Target, a bacterial plasmid stabilization system protein: MSYTAHIARKAAKEIKGLDKATAKRIRERIRELAVDPYDRRISGPIKMGEGMRKSRVGDWRLIFKIDDTHQLIIILAVKPRRRAYPNQ

Starting nanobody, numbered sequentially along the chain: EVQLVESGGGLVQAGGSLRLSCAASGFTFSTKYFTWYRQAPGKEREWVAAISSGGRTKYADSVKGRFTISRDNSKNTVYLQMNSLKPEDTAVYYCNVGEEDDGLIIDLYWGQGTQVTVSS

Predicted complex (target, then binder):
């Protein structure tokens, strides 16, 4: 593990609100990102985001930042990959 | 009620020393991960040093050999001893507490900060 992964309070609450299987997959992805947060199979830049990156996990997207100076990643949010419109 | 209160900041000449304290309450102290960050005007917040519940420490390269993070579980306090201070160390210093969970750090709370000013 080359980077230390911090999960911001907001993102932690979002993960806690997921079902157990999804939360486990998201935590496993965070560990993968801590090994190589630039791995193009799992990490990409955000179009208009300065210094922010995304990682896709099923129907979910992690939003995170990398601090290469201190070898940190900070998980900022866990959002639906595309917000589904409610079935009404 | 959770509180993190930083203290010990002030004005100091280059080459001098300060000891910052982060007094914690409202949660179990001994199991927590603590981090010092700093933020100079107009800059992004910078990670400085961290200490795990088990006492393992890490430092930013810019402060290695000059700063020492420590903890005293009996006083629920984390310290940052800052020696050989430079004008570049001028910033507001913040204490952050996190929960260690299987190799990941879940950030919980931030303190309000304490100002450190190093004059040339």
């Amino acid at each position: 593990m080359s980077y230390t992964a911090h999960i911001a309070r907001k993102a932690a609450k979002e993960i806690k609100g997921l079902d157990k299987a999804t939360a486990k997959r998201i935590r496993e992805r965070i560990r993968e990102l801590a090994v190589d947060p630039y791995d193009r199979r799992i990490s990409g830049p955000i179009k208009m985001g300065e210094g922010m990156r995304k990682s896709r996990v099923g129907d979910w997207r992690l939003i995170f930042k990398i601090d290469d100076t201190h070898q940190l990643i900070i998980i900022l949010a866990v959002k639906p990959r595309r917000r589904a419109y409610p079935n009404q | 009620e959770v509180q993190l209160v930083e203290s010990g900041g002030g004005l100091v000449q280059a080459g001098g020393s300060l000891r910052l304290s982060c007094a914690a309450s409202g949660f179990t102290f001994s199991t927590k991960y603590f981090t010092w960050y700093r933020q100079a005007p107009g800059k992004e917040r910078e990670w400085v040093a961290a200490i795990s519940s088990g006492g393992r420490t890490k430092y930013a390269d810019s402060v290695k050999g000059r700063f020492t993070i420590s903890r005293d579980n009996s006083k629920n306090t984390v310290y940052l001893q800052m020696n050989s201070l430079k004008p570049e160390d001028t910033a507001v210093y913040y204490c952050n507490v996190g929960e260690e969970d299987d190799g990941l750090i879940i950030d919980l709370y931030w303190g309000q900060g304490t100002q450190v000013t190093v004059s040339s």

All structures and binding outcomes here were predicted from models of the complex, and none was measured.

## Mutant 1

G98→A + D101→E + D102→R changed the binder's CDR3 loop. G98 had no stable target contact, and D101 grazed target R27 and R31. D102 lay against target R31, forming a salt bridge and a hydrogen bond from its own backbone.

The modelled interface improved, and this mutant became the parent sequence. R102 kept the packing and backbone bond, although it put a positive charge beside target R31. A98 and E101 made little or no contact, while binder D107 shifted its packing from target H6 to A8 and R9. The salt bridge appeared dispensable, but no single edit could be credited.

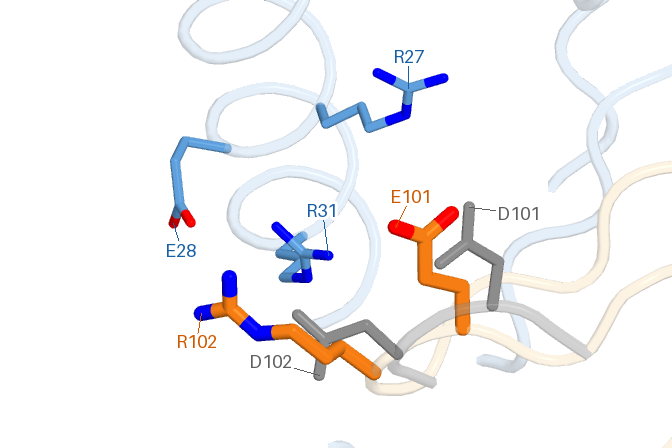
D102→R and D101→E near target R27, E28 and R31, with old side chains gray, new ones orange and target residues blue. Each close-up shows one of several predicted models, with close polar atoms joined by dashes; the text goes by what most predictions agree on, which may be fewer bonds.

## Mutant 2

In G103→E + I106→G + D107→M, the replaced G103 had skimmed target A5, and I106 had rested on target I7. D107 had hydrogen-bonded to target H6, paired backbones with I7 and packed along I7, A8 and R9.

The mutant underperformed badly in silico, yielding no reliable complex. Losing the polar group at 107 or moving glycine's flexibility along the loop could each have unsettled CDR3.

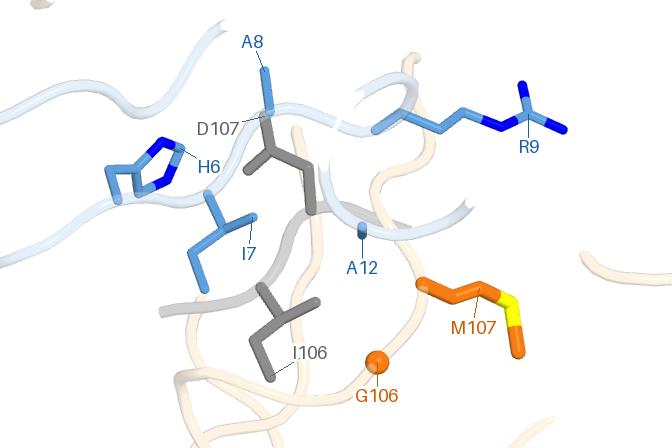
D107→M and I106→G, overlaid on the parent's pose beside target H6, I7, A8, R9 and A12.

## Mutant 3

D107→E alone lengthened the acidic side chain that bonded to target H6 and lay along I7, A8 and R9.

This edit was predicted to strengthen binding and was carried forward. E107 kept the backbone pairing with target I7 and the packing against A8 and R9. It gave up the H6 bond and I7 packing but gained a hydrogen bond to the R9 backbone. The extra methylene probably gave the carboxylate better reach to polar partners along this stretch.

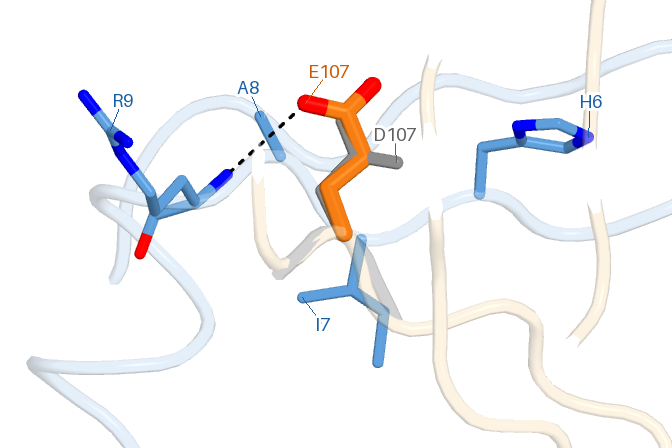
D107→E with target H6, I7, A8 and R9.

## Mutant 4

T35→N + L104→W + Y109→F combined a CDR1 edit with two in CDR3. T35 brushed target H6, and Y109 had no lasting contact in the parent sequence. L104 nestled among target I7 on a strand and R27, I30 and R31 on a helix.

The result was far inferior by the score, and its pose was uncertain. Tryptophan's bulk in the leucine site was a plausible cause, though the edits were not separated here.

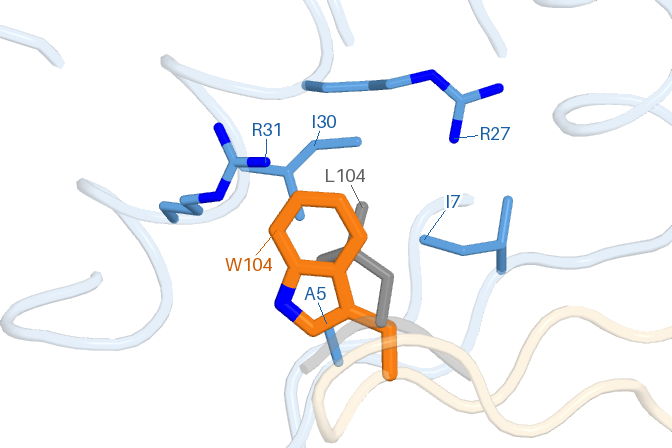
L104→W among target A5, I7, R27, I30 and R31.

## Mutant 5

G103→N + E107→K + L108→T altered a glycine lying lightly against target M1 and A5, the glutamate running along target I7 to R9, and a leucine whose backbone bonded to target R9.

Binding was predicted to weaken sharply, and no dependable pose emerged. Lysine at 107 may have been repelled by target R9, or a side chain at 103 may have strained the loop.

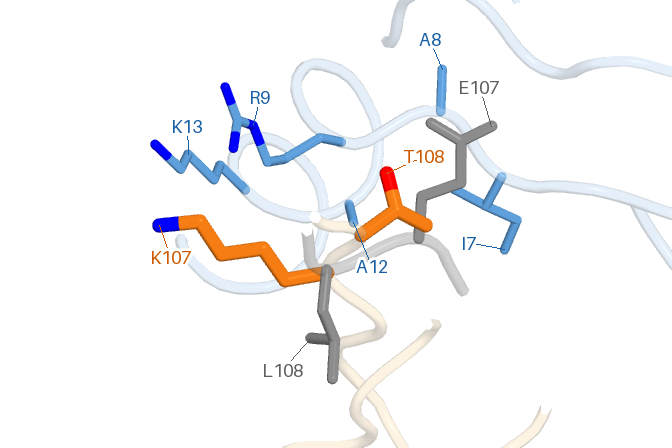
E107→K and L108→T, overlaid on the parent's pose near target I7, A8, R9, A12 and K13.

## Mutant 6

K58→A + I106→T + E107→L replaced a CDR2 lysine hydrogen-bonded to target T4, an isoleucine now only grazing target I7 and A12, and the glutamate bonded to the target's I7 and R9 backbone.

The modelled interface deteriorated markedly. A58 made no contact, and T106 stayed peripheral. L107 kept the backbone pairing and leaned on target H6 and I7 but lost the R9 bond, while binder Y109 settled against R9. The new packing apparently did not repay the lost polar contacts.

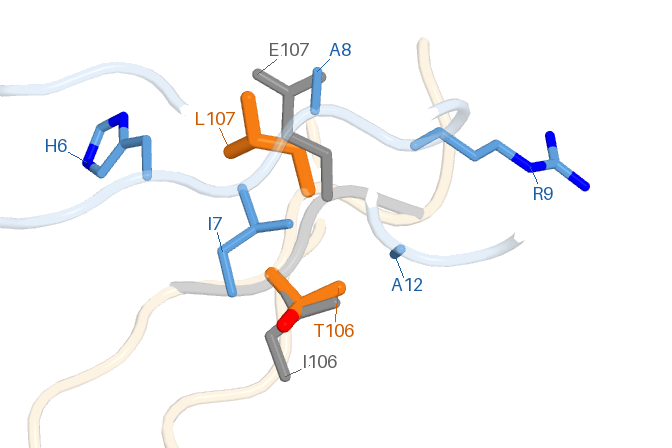
E107→L and I106→T beside target H6, I7, A8, R9 and A12.

## Mutant 7

R102→Y + L104→M + L108→Y changed the binder's contact with target R31, its leucine between the target's strand and helix, and its backbone link to target R9.

In silico, the mutant fell far short of the parent sequence. Both backbone bonds survived, and M104 touched the same residues as leucine. Y102 packed against target R27 instead of R31, and binder K58 lost its bond to target T4. Flexible methionine may have fitted less snugly, but these modest changes did not fully explain the drop.

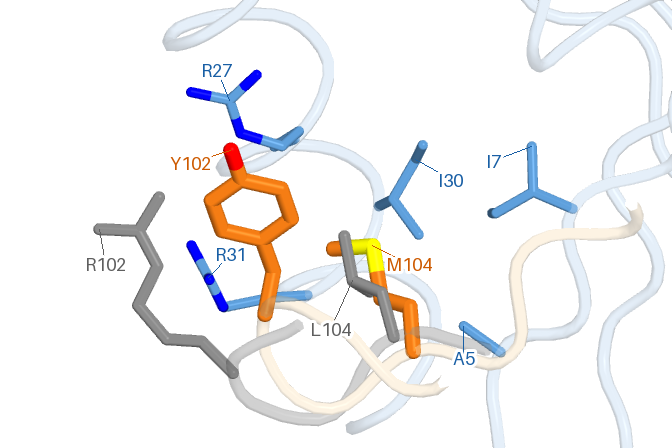
L104→M and R102→Y with target A5, I7, R27, I30 and R31.

## Mutant 8

L104→W was made alone, replacing the leucine enclosed by target I7, R27, I30 and R31.

The edit was predicted to weaken binding severely, leaving no trustworthy pose. Tryptophan was therefore sufficient to do damage on the scale seen in mutant 4. Its rigid double ring probably fitted poorly in a space suited to leucine.

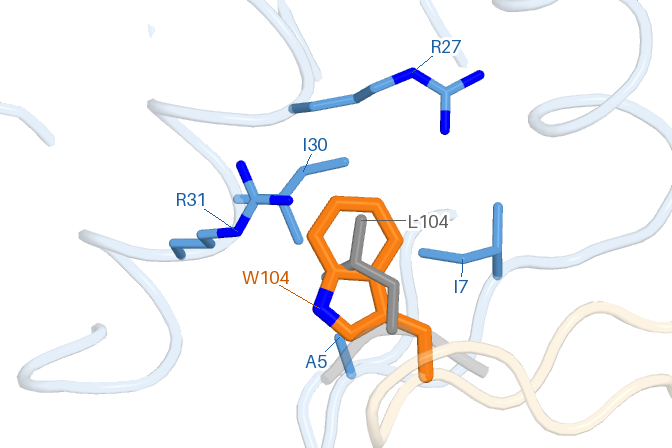
L104→W alone, facing target A5, I7, R27, I30 and R31.

## Mutant 9

K58→Y + G103→I + I105→Y affected the bond to target T4, the glycine near target M1 and A5, and I105. That isoleucine lay against target H6 and paired its backbone with A5 and I7, much like a neighboring β-strand.

By the score this mutant was greatly inferior, and it could not be placed with confidence. Added bulk at 103 and 105 may have kept the two backbones from approaching closely enough to pair.

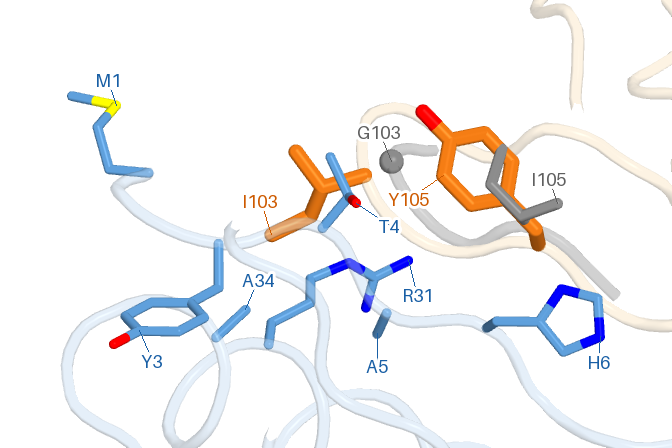
I105→Y and G103→I near target M1, Y3, T4, A5, H6, R31 and A34.

## Mutant 10

L104→F + L108→I + Y109→V exchanged the leucine beside target I7 and I30, the leucine backbone-bonded to target R9, and a tyrosine with no persistent contact.

The modelled interface deteriorated substantially. F104 kept leucine's partners and also reached target A5, I108 retained the R9 bond, and V109 skimmed R9. Binder K58 lost target T4, and the charge of R102 no longer sat close to target R31. The larger ring may have nudged the binder out of position.

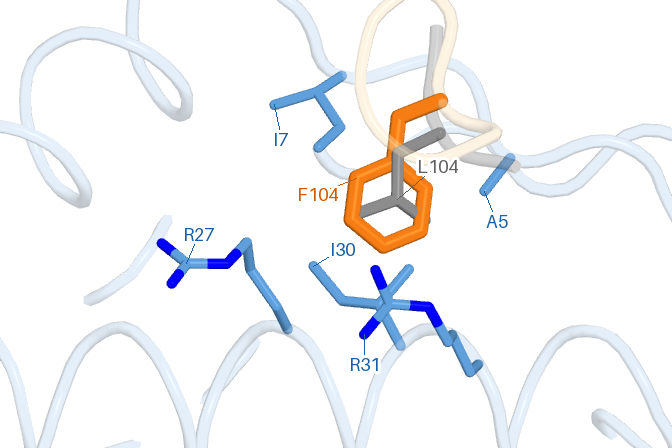
L104→F against target A5, I7, R27, I30 and R31.

## Mutant 11

T35→K put a long, charged side chain in CDR1, where threonine had only brushed target H6.

The mutant underperformed the parent sequence by a wide margin in silico. K35 hydrogen-bonded to target H6 and packed against it, but binder framework residue W47 lost contact with target L72. Confining a charge there and disturbing the framework's fit probably cost more than the new bond supplied.

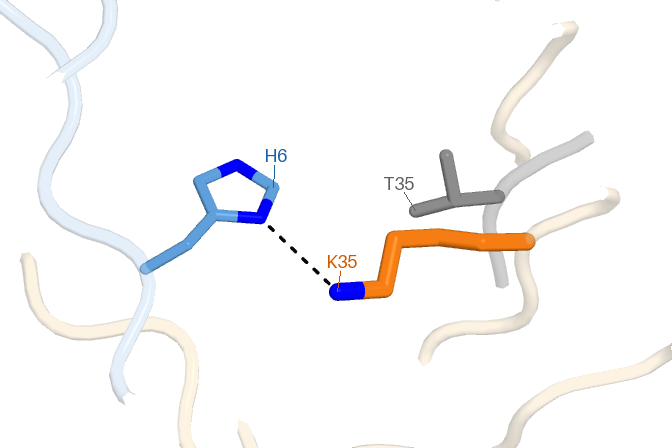
T35→K beside target H6.

## Mutant 12

L104→W + L108→I + Y109→L again replaced the leucine at the target's strand and helix, the residue backbone-bonded to target R9, and the unengaged tyrosine.

Predicted binding weakened greatly. This time tryptophan was placed, touching target A5 as well as leucine's partners. I108 kept its bond, and L109 grazed target R9. However, binder W47, K58 and R102 lost, respectively, the L72 packing, T4 bond and R31 backbone bond. Accommodating the large ring seemed to loosen contacts across the interface.

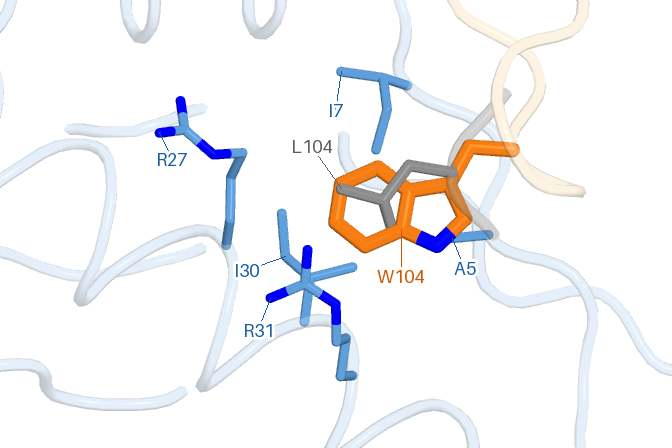
L104→W surrounded by target A5, I7, R27, I30 and R31.

## Mutant 13

L108→F changed only the residue that reached target R9 through a backbone hydrogen bond.

The mutant was about level by the score, so the parent sequence stayed. F108 touched target R9 only lightly, and binder E107 lost its bond and packing there too. The R9 contacts therefore appeared to contribute little, and probably were not the whole reason for glutamate's advantage at 107.

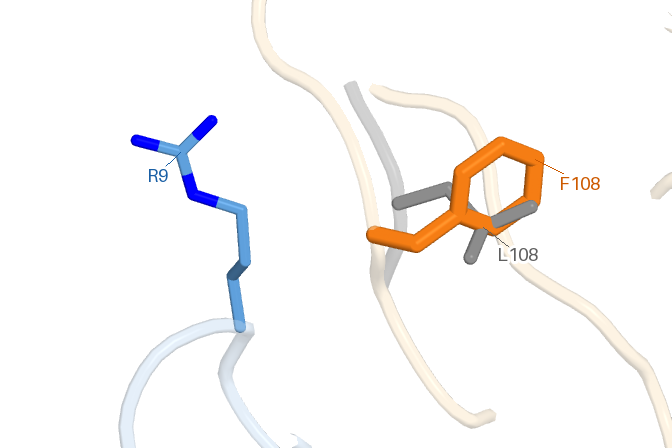
L108→F next to target R9.

## Mutant 14

E101→Y + R102→N + I105→S replaced a glutamate at the edge of target R27 and R31, the arginine lying on R31, and the isoleucine paired with the target's A5 to I7 strand.

The mutant fared far worse in silico, with no credible pose. Serine has less nonpolar surface to cover target H6 and favors an extended backbone less than isoleucine, a possible explanation that the companion edits left unproven.

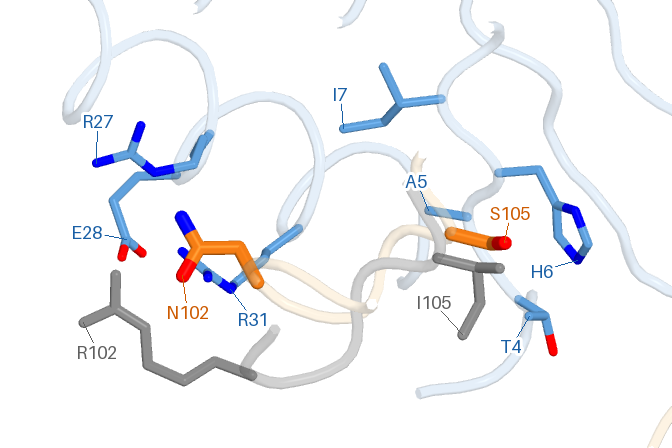
I105→S and R102→N, overlaid on the parent's pose near target T4 to I7, R27, E28 and R31.

## Mutant 15

T35→V + I105→V + Y109→W changed the threonine skimming target H6, the strand-pairing isoleucine resting on H6, and the tyrosine without a regular partner.

Binding was predicted to weaken, though less drastically than in mutant 14. V105 preserved the backbone pairing and H6 packing, V35 still grazed H6, and W109 brushed target R9. Valine's β-branching may have sustained the strand, but the contacts did not explain the loss.

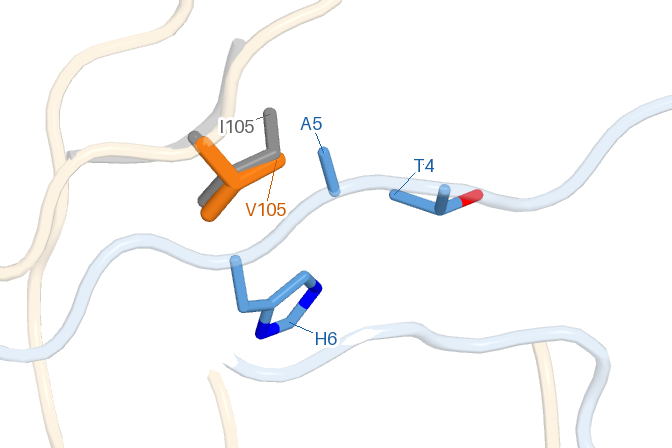
I105→V along target T4, A5 and H6.

## Mutant 16

R102→W + G103→K + I105→L altered the CDR3 stretch that touched target R31, passed M1 and A5, and paired with A5 and I7.

The modelled interface deteriorated heavily, and the binder's placement became unreliable. Leucine lacks isoleucine's β-branch, and the other edits added considerable bulk. As with every earlier replacement of G103, the pose was lost, hinting that the loop needed glycine's small size or flexibility.

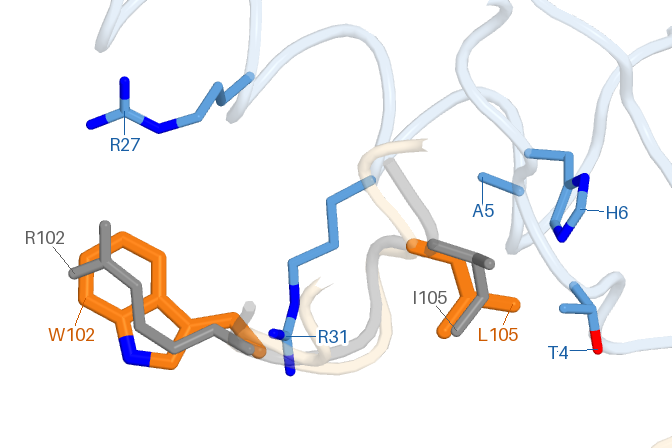
I105→L and R102→W near target T4, A5, H6, R27 and R31.

## Mutant 17

G54→S + E99→D + L108→R changed a CDR2 glycine and a CDR3 glutamate, neither in steady contact with the target, plus the leucine backbone-bonded to target R9.

This mutant outperformed the parent sequence in silico and replaced it. S54 and D99 made no stable contact, R108 kept the backbone bond, and binder E107 lost its contacts with target R9. No new contact at the edited positions accounted for the gain. Better loop organization or a more polar surface at 108 might have helped.

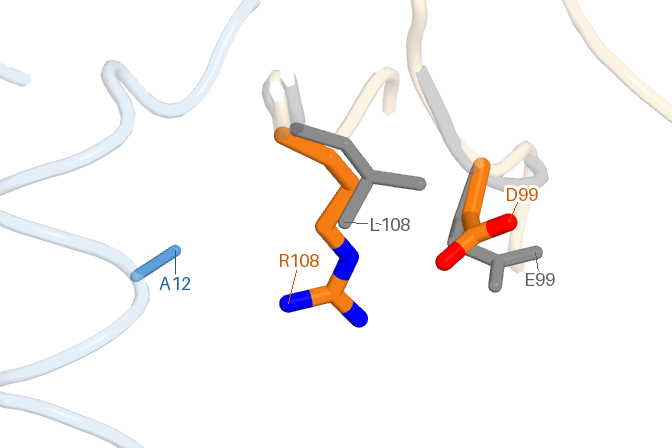
L108→R and E99→D, with target A12 drawn.

## Mutant 18

G103→L + L104→V + I106→V replaced the glycine skimming target A5, the leucine set among target I7, R27, I30 and R31, and the isoleucine grazing target I7 and A12.

The mutant was much inferior by the score and had no convincing pose. Valine may have underfilled the leucine site, while the new side chain at 103 may have crowded the loop.

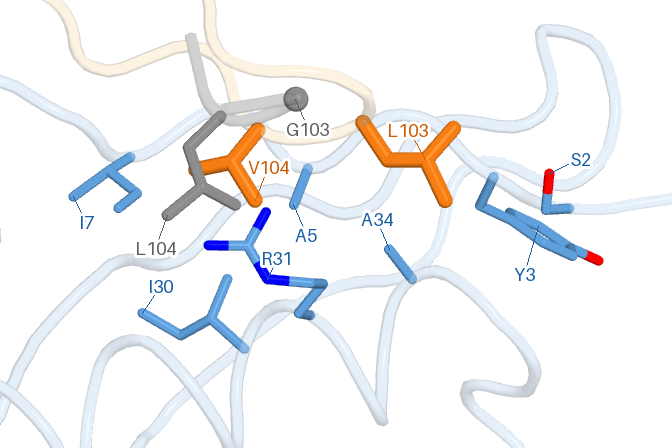
L104→V and G103→L among target S2, Y3, A5, I7, I30, R31 and A34.

## Final design

Mutant 17 was the best overall, far superior to the start by the score and with a confidently predicted interface. It carried G54→S + G98→A + E99→D + D101→E + D102→R + D107→E + L108→R.

Final sequence: EVQLVESGGGLVQAGGSLRLSCAASGFTFSTKYFTWYRQAPGKEREWVAAISSSGRTKYADSVKGRFTISRDNSKNTVYLQMNSLKPEDTAVYYCNVADEERGLIIERYWGQGTQVTVSS

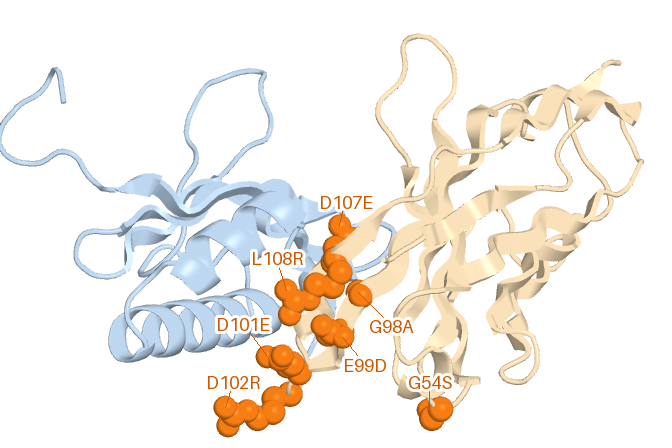
The final complex, with the target pale blue, the binder pale orange and side chains differing from the start as orange spheres.

## What the predictions favored

The predictions favored a CDR3 that paired with the target's A5 to I7 strand through binder I105 and E107. Isoleucine suited 105, where it covered target H6. Glutamate beat aspartate at 107 and, in the final model, hydrogen-bonded to target H6 and lay against A8. Leucine at 104 suited the site formed by target I7, R27, I30 and R31. Glycine appeared safest at 103, although it was never changed alone.

Binder R102 and R108 bonded through their backbones to target R31 and R9, and both positive charges were tolerated. Outside CDR3, binder Y37 hydrogen-bonded to target H6, K58 to T4 and the D61 backbone to H70. Binder E44 formed a salt bridge with target K65, W47 covered H70 and L72, and A60 rested on H70.

The clearest edits to avoid were tryptophan at 104 and lysine at 35. Evidence from combined edits also counted against other replacements at 103 to 105 and against removing the acid at 107. Extra local contacts did not improve predicted binding when the contacts of binder W47 or K58 were lost.